Editing a nanobody against a DUF615 domain-containing protein

The surface covered by this nanobody is a patch of helices and loops on a DUF615 domain-containing protein from unclassified Burkholderiales. It includes a short, largely hydrophobic loop and a helical face rich in alanine, with charged side chains, mostly acidic, around them. Every structure and every effect on binding described here comes from computational prediction, and none has been measured.

The target sequence, which may be one domain of the protein, is: MHFPDEKPSKTQRKREMHELQALGESLVALDDEELDRLPIDERLADAVREARGTRSHEGRRRQLQFIGRLMRAVDADALRAALAEIRR

The starting nanobody is: QVQLVESGGGSVQAGGSLRLSCAASGVTLSGYWLGWFRQAPGKQREFVAAINWKGDFAYYADSVKGRFTITRDNAKNTMYLQMDSLKPEDTAVYYCNAFPVRTSEGSQNYWGQGTQVTVSS

Computed backbone of the complex, before any changes:
């Protein structure tokens, strides 16, 4: 089964990637109980936990970039809905 | 061989109700997050609802909150979407989705083939 494919412009794609990056970075503030309620796989959850424990500025920056790459496999709308419910 | 099969779609007048089912074979859903997504013609697929593997935490898109209810029955290897107060804007093909909690080898993200829901004004 294939969904209709429409090529986003280079500008739209860049904006989408920035939004995914920011969304992924927001997960670092969550505790483990909150993370366990999100529709994310084990790899992303582990990366978030590692970023919480990383103290050097450069190490944390690299970890946040890694999180951003893992976010490409996440359904962002489902994740935003889950985060909104957790924050209530 | 893994299959997710949606059923319960159809046509209904605005204000009506439908109940969708998603039955799985070839995989045990108890280790999965389960979700419903929909796609209207000419639009991108959008998230509708999801429920965690235990069934004790569910969440919804703002557009359906208060009208739709997702549930799961792990014993029957099935999940459901109760859709009440349907609007023409809910017209779409609805897909069930199973997303694995663990990413160990052999676990995959599965999608059903879809069931059509049409809401007439």
């Amino acid at each position: 089964m294939h969904f209709p494919d429409e090529k986003p412009s280079k500008t739209q794609r860049k904006r989408e990637m920035h939004e995914l990056q920011a969304l992924g970075e927001s997960l670092v503030a969550l505790d483990d109980e909150e993370l366990d309620r999100l529709p994310i796989d084990e790899r992303l959850a582990d990366a978030v936990r590692e970023a919480r424990g990383t103290r050097s500025h450069e190490g944390r920056r690299r970890q946040l970039q890694f999180i951003g790459r893992l976010m490409r496999a996440v359904d962002a709308d489902a994740l935003r809905a889950a985060l909104a419910e957790i924050r209530r | 061989q893994v299959q997710l099969v949606e059923s319960g779609g159809g046509s209904v007048q605005a204000g009506g109700s439908l109940r969708l089912s998603c039955a799985a074979s070839g995989v045990t859903l108890s280790g999965y997050w389960l979700g419903w997504f929909r796609q209207a013609p000419g639009k991108q697929r959008e998230f509708v609802a999801a429920i965690n593997w235990k069934g004790d935490f569910a969440y919804y898109a703002d557009s359906v909150k208060g009208r739709f209810t997702i549930t799961r029955d792990n014993a029957k290897n099935t999940m459901y979407l109760q859709m009440d107060s349907l609007k023409p804007e809910d017209t779409a093909v609805y897909y069930c989705n199973a997303f694995p909690v663990r990413t160990s080898e052999g676990s995959q993200n599965y999608w059903g083939q879809g069931t059509q829901v049409t809401v007439s004004s």

Residues are numbered sequentially along each chain, without an antibody numbering scheme. In the starting model, binder W33 in CDR1 lies against target R37, L38 and P39. From CDR2, F57 meets target R37, E85 and I86, while Y59 reaches both the loop and the helical face. From CDR3, F99, R102 and T103 cover the target from P39 to E42. The framework also takes part, with F37 on target D75 and F47 on target D77, A78 and A81. Each round edits the current lead, meaning the best design so far, and is compared with it.

Round 1. The edit Y to R at position 59, in CDR2, ranks worse than the starting design. The tyrosine rests on target P39, A78, A81, A82 and E85, whereas the arginine variant cannot be placed reliably. This patch is mostly nonpolar and probably suits a ring better than a flexible, charged chain, even with E85 nearby. The starting design remains the current lead.

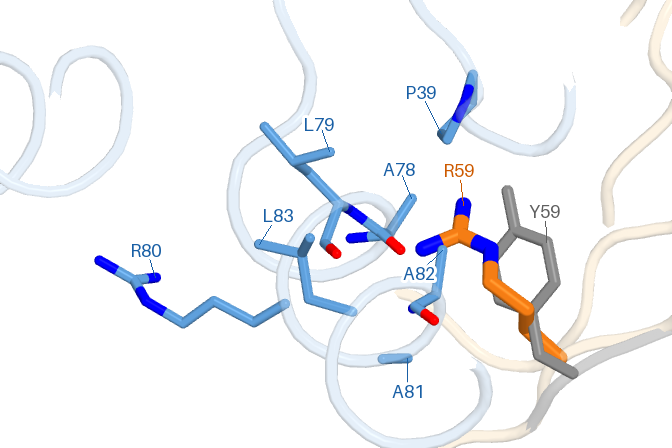
Y to R at position 59, laid onto the earlier pose, with the old side chain in gray, the new one in orange and target residues, including P39, A78, A81 and A82, in blue. Throughout, dashed lines are the polar contacts of just the one model drawn; a bond that most other predictions lack is treated as absent in the text.

Round 2. With R to T at position 102 and S to Y at position 107, both in CDR3, predicted affinity increases. The salt bridge from R102 to target E42 gives way to a hydrogen bond from T102, and binder F57 gains contact with target A82. Position 107 makes no lasting contact before or after. A short polar side chain may engage E42 at less cost in flexibility, but the two edits cannot be credited separately. Both are carried forward.

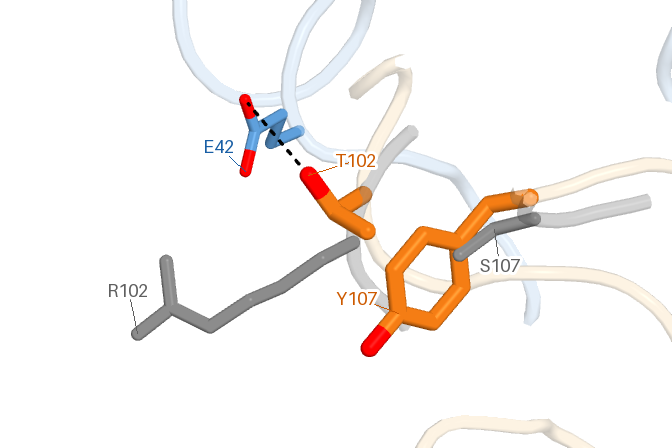
R to T at position 102 and S to Y at position 107, with target E42.

Round 3. Changing F to L at position 57, in CDR2, is computed to be strongly unfavorable. The phenylalanine now touches target R37, A82, E85 and I86, and with leucine the model finds no dependable arrangement of the complex. Hydrophobicity alone seems insufficient, and F57 stays.

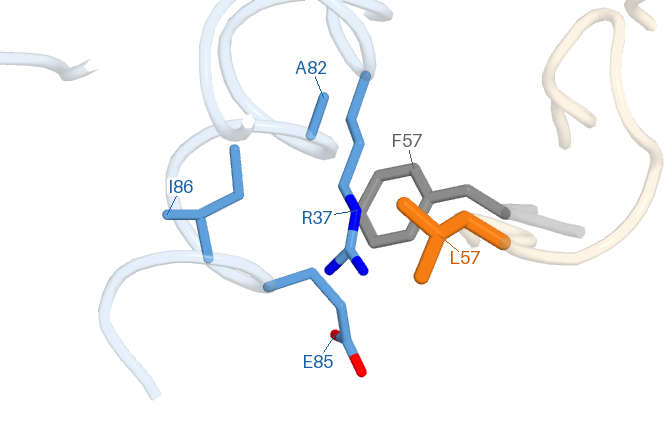
F to L at position 57, beside target R37, A82, E85 and I86.

Round 4. The edit P to R at position 100, in CDR3, is expected to hurt considerably. The proline only grazes target D41, and the variant's placement is uncertain, so contacts do not explain the loss. Proline restricts the backbone and may hold CDR3 in a useful shape. It is retained.

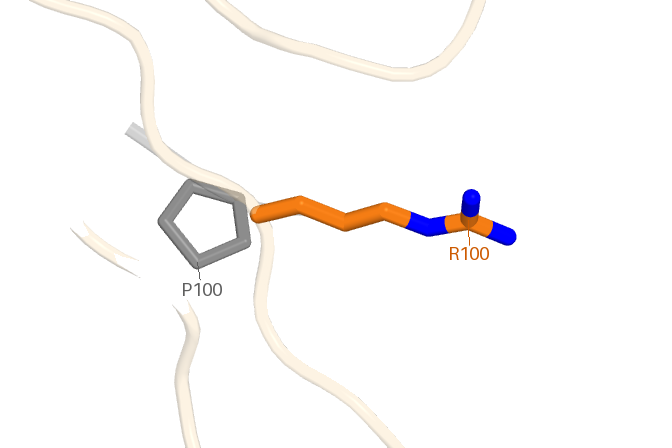
P to R at position 100, laid onto the earlier pose.

Round 5. With F to Y at position 57, the design ranks far worse. Tyrosine adds only a hydroxyl to the ring that lies against target R37, A82, E85 and I86, yet no reliable complex emerges. The site may lack room or a hydrogen-bonding partner for that group. The edit is dropped.

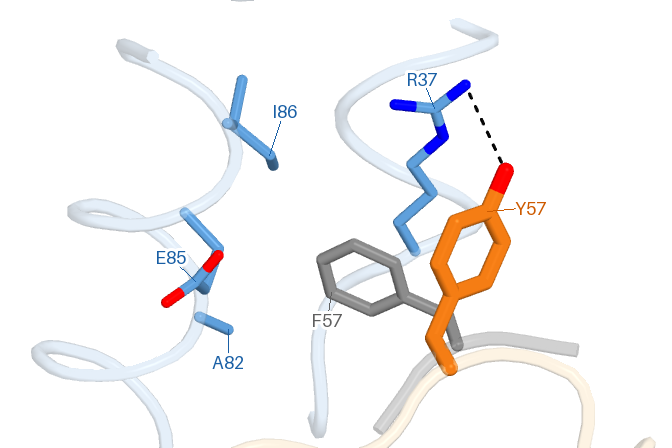
F to Y at position 57, with target R37, A82, E85 and I86.

Round 6. Combining P to L at position 100 with T to S at position 103 sharply decreases predicted affinity. In the current lead, T103 rests on target D41 and P100 brushes it; the variant has no trustworthy pose. Losing the proline ring or the threonine methyl group could loosen CDR3, but their effects cannot be separated. Neither edit is kept.

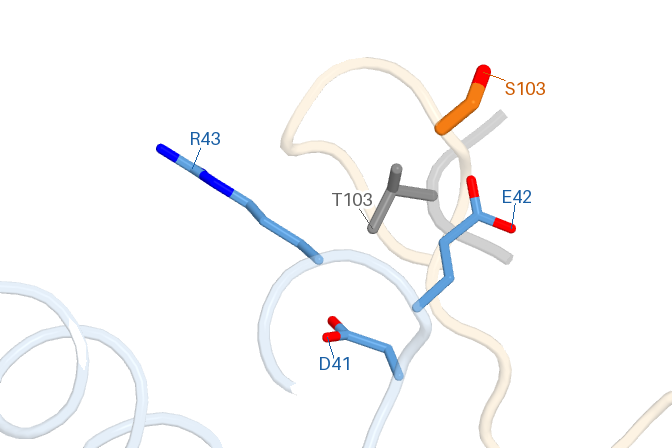
T to S at position 103, laid onto the earlier pose near target D41, E42 and R43.

Round 7. The edit T to Y at position 103 is computed to be unfavorable. A compact side chain against target D41 becomes a large aromatic one, and the binder's position becomes uncertain. The ring may be hard to accommodate along this charged stretch, so threonine appears the better fit and remains.

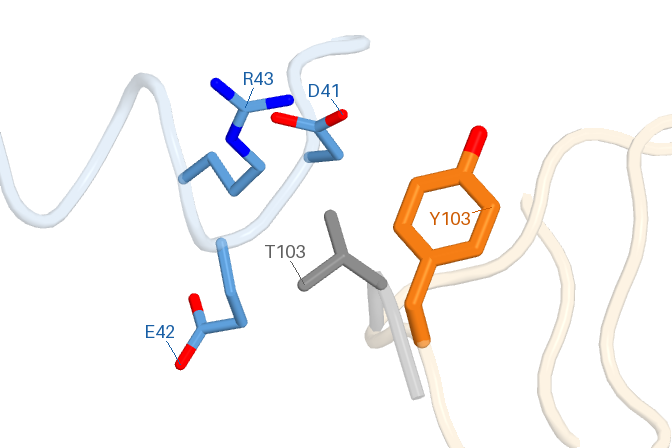
T to Y at position 103, near target D41, E42 and R43.

Round 8. Editing F to I at position 57 is expected to hurt greatly. No dependable model shows what becomes of the contacts with target R37, A82, E85 and I86. Isoleucine branches close to the backbone and, like leucine, probably cannot reproduce the reach of a flat ring. The current lead is unchanged.

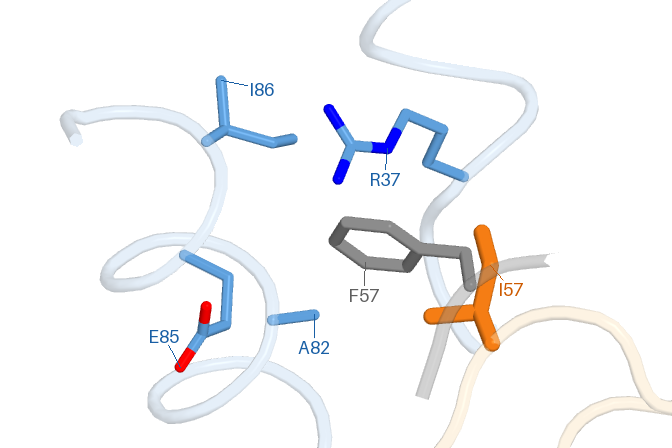
F to I at position 57, among target R37, A82, E85 and I86.

Round 9. The variant with T to L at position 103 ranks much worse and is set aside. It replaces the threonine on target D41 with a purely nonpolar residue and cannot be positioned with confidence. Leucine may be a poor neighbor for the acidic side chain. Bulk alone is an unlikely explanation, since the larger tyrosine costs less.

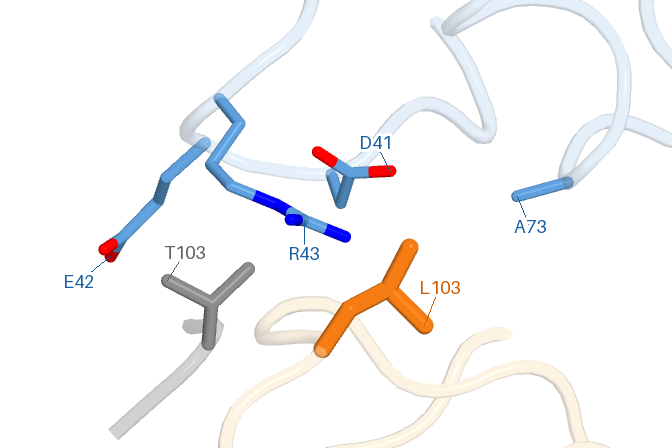
T to L at position 103, with target D41, E42, R43 and A73.

Round 10. After F to D at position 57, predicted affinity decreases steeply. The ring covering target R37, A82, E85 and I86 is gone, and the resulting pose is unreliable. Aspartate offers little nonpolar surface, and repulsion from E85 could offset any attraction to R37. The edit is discarded.

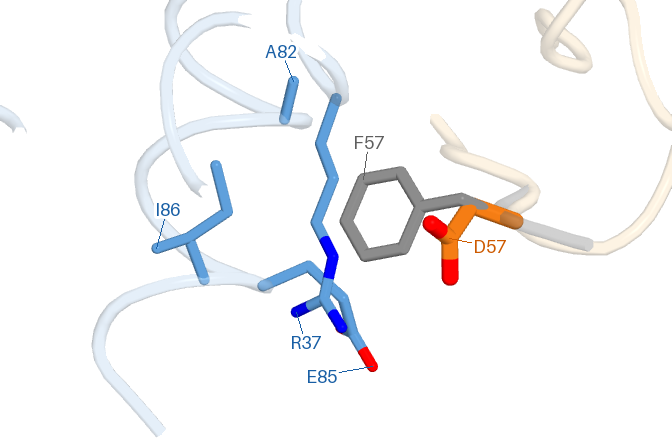
F to D at position 57, laid onto the earlier pose beside target R37, A82, E85 and I86.

Round 11. The edit W to H at position 33, in CDR1, is computed to be strongly favorable. Tryptophan lies against target R37, L38 and P39. Histidine keeps the P39 contact and forms hydrogen bonds to the backbone of target L38 and I40. Loops often leave backbone groups available for pairing, and the smaller, polar ring appears able to satisfy them even though the side chains here are hydrophobic. This variant becomes the current lead.

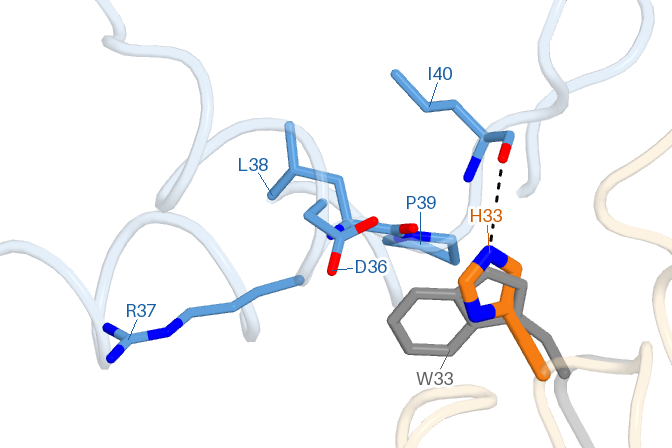
W to H at position 33, alongside target D36, R37, L38, P39 and I40.

Round 12. Together, Y to L at position 59 and F to Y at position 99 rank far worse. Beforehand, Y59 covers target P39, A78, A81, A82 and E85, and F99 covers target P39, I40 and D41. Afterward, no contacts can be assigned reliably. The loss of one ring, the hydroxyl added to the other, or both could be responsible. Neither edit goes forward.

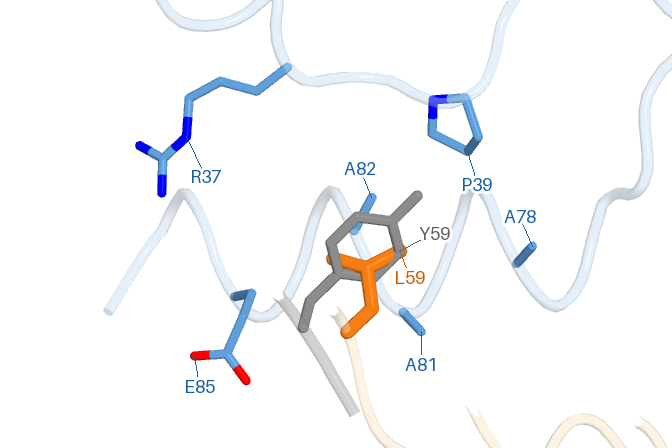
Y to L at position 59, with target R37, P39, A78, A81, A82 and E85.

Round 13. The edit F to L at position 57, now made alongside H33, is again expected to hurt substantially. This time the contacts can be read: leucine still touches target R37, E85 and I86 but no longer reaches A82. Binder H33 gains packing against target I40, which does not compensate. The result suggests that the phenyl ring fills this site more completely, and it is kept.

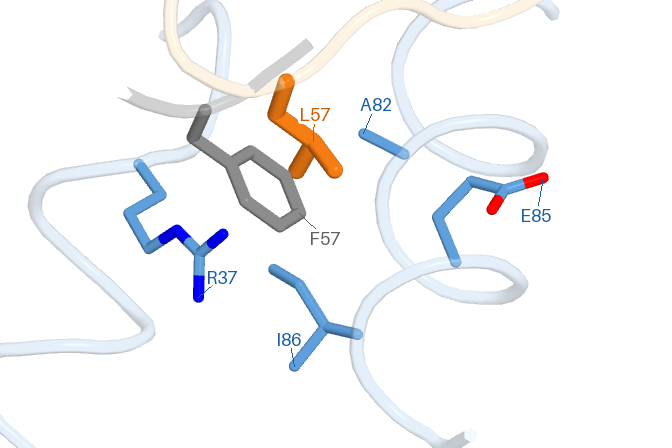
F to L at position 57, shown with target R37, A82, E85 and I86.

Round 14. Repeating Y to R at position 59 on the current lead greatly decreases predicted affinity. The tyrosine's contacts with target P39, A78, A81, A82 and E85 once more give way to an uncertain pose. The hydrogen bonds from binder H33 apparently cannot make up for losing this ring, and Y59 stays.

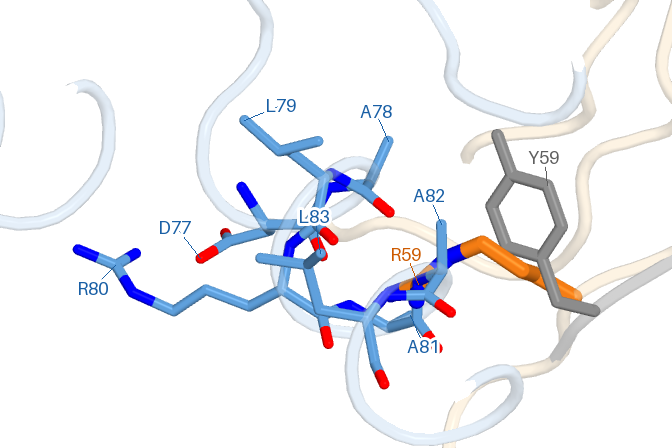
Y to R at position 59, laid onto the earlier pose beside target residues D77 through L83.

Round 15. With F to W at position 99, in CDR3, the design ranks much worse. Tryptophan stays on target P39 and adds a hydrogen bond to its backbone, but gives up phenylalanine's contacts with target I40 and D41. Binder H33 also loses its hydrogen bond to target L38, and binder Y59 leaves target A78. The larger ring may shift the loop's fit at a cost that outweighs the new bond. The edit is not retained.

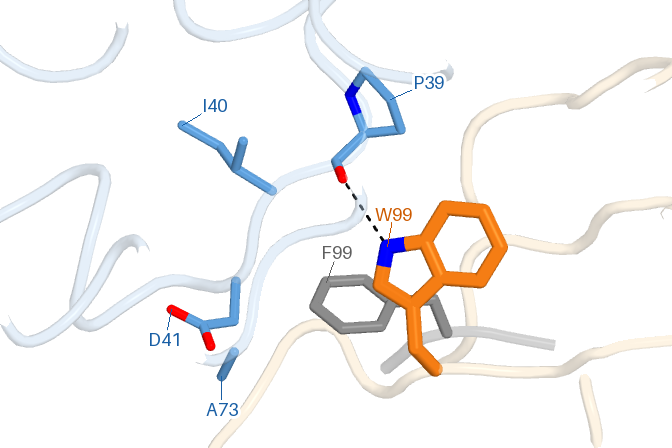
F to W at position 99, with target P39, I40, D41 and A73.

Round 16. Changing F to L at position 99 is expected to help. Leucine keeps the contacts with target P39 and I40 while releasing D41, and binder Y59 loses its contact with target A78. A smaller aliphatic side chain may match the nonpolar part of the loop without pressing on the aspartate. The D41 and A78 contacts are thus dispensable here, which suggests that tryptophan's penalty arises nearer L38 and I40. L99 joins the current lead.

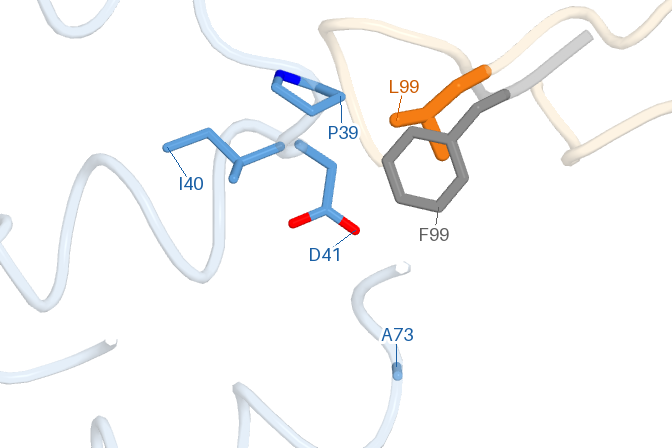
F to L at position 99, with target P39, I40, D41 and A73.

Round 17. The edit F to Y at position 57, now with H33 and L99 present, is computed to be highly unfavorable. Tyrosine retains target R37 but loses A82, E85 and I86. Elsewhere, binder H33 gains packing on target I40 and binder Y59 bonds to the backbone of target R37. However, the hydrogen bonds from binder H33 to target L38 and from binder W53 to target D36 disappear, as does the contact of binder N52 with target R37. The hydroxyl seems to displace the ring from the helix and disturb its neighbors. F57 remains.

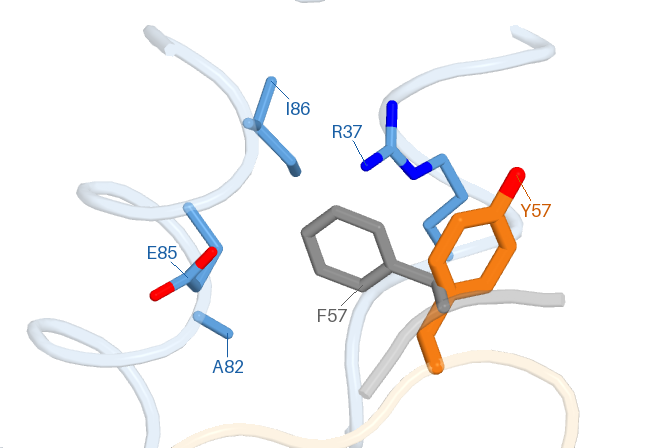
F to Y at position 57, beside target R37, A82, E85 and I86.

Round 18. With L to R at position 99, predicted affinity decreases markedly. Leucine sits against target P39 and I40, whereas arginine only skims P39 and A73. Binder R45 and Y95 pick up contacts with target F3, but binder N52 loses target R37, and binder W53 loses both its packing and its hydrogen bond with target D36. A long, charged side chain probably fits the hydrophobic loop poorly and shifts the binder. The edit is dropped.

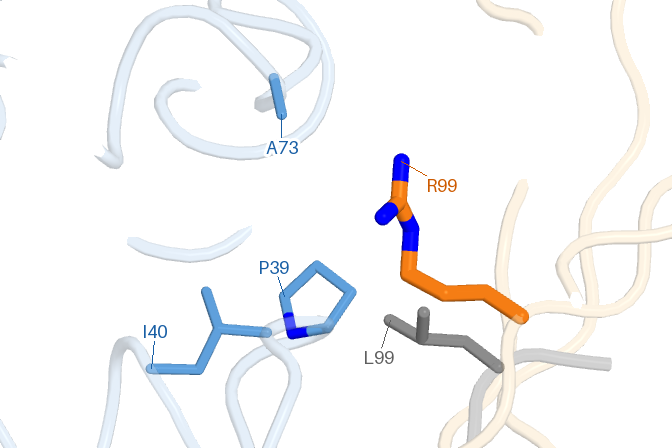
L to R at position 99, with target P39, I40 and A73.

The best design overall is the one from round 16, which ranks far better than the start and has a confidently predicted interface. It carries W to H at position 33, F to L at position 99, R to T at position 102 and S to Y at position 107.

Its sequence is: QVQLVESGGGSVQAGGSLRLSCAASGVTLSGYHLGWFRQAPGKQREFVAAINWKGDFAYYADSVKGRFTITRDNAKNTMYLQMDSLKPEDTAVYYCNALPVTTSEGYQNYWGQGTQVTVSS

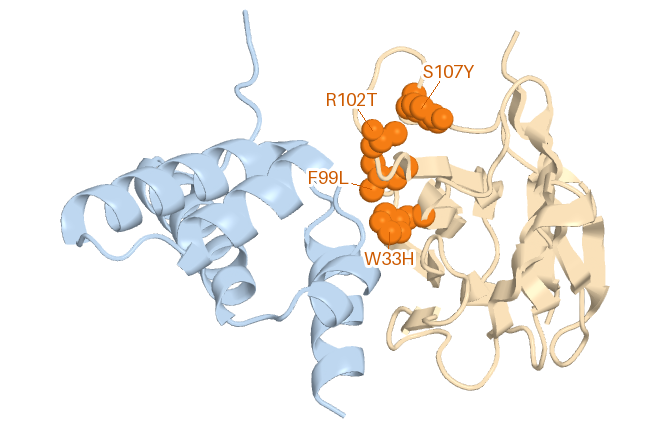
The whole final complex, with the target in pale blue, the binder in pale orange and the side chains that differ from the start as orange spheres.

At the target's loop, the predictions favor a binder that pairs with the backbone and covers the nonpolar side chains without crowding them. Histidine at position 33 supplies hydrogen bonds to target L38 and I40, and leucine at position 99 rests on target P39 and I40. Phenylalanine ranks below leucine there, and tryptophan and arginine are best avoided.

On the helical face, the predictions favor aromatic rings. Position 57 calls for phenylalanine, which spans target R37, A82, E85 and I86; leucine, isoleucine, aspartate and even tyrosine all rank far worse. At position 59, tyrosine is preferred to arginine over target P39, A81, A82 and E85. Framework F37 and F47 extend the modelled packing, although no round tests them.

Along the acidic border, the favored design uses small polar side chains in CDR3: T102 hydrogen-bonds to target E42, as does the backbone of V101, and T103 lies against target D41 and E42. The benefit of T102 is known only in combination with Y107. The predictions support keeping P100 and avoiding leucine or tyrosine at position 103. Binder W53 and K54 also engage target D36, and binder K65 forms a salt bridge with target E85, though these too are untested. Nearby acidic residues are not reason enough to add positive charge, since arginine at position 59, 99 or 100 lowers predicted affinity in every case.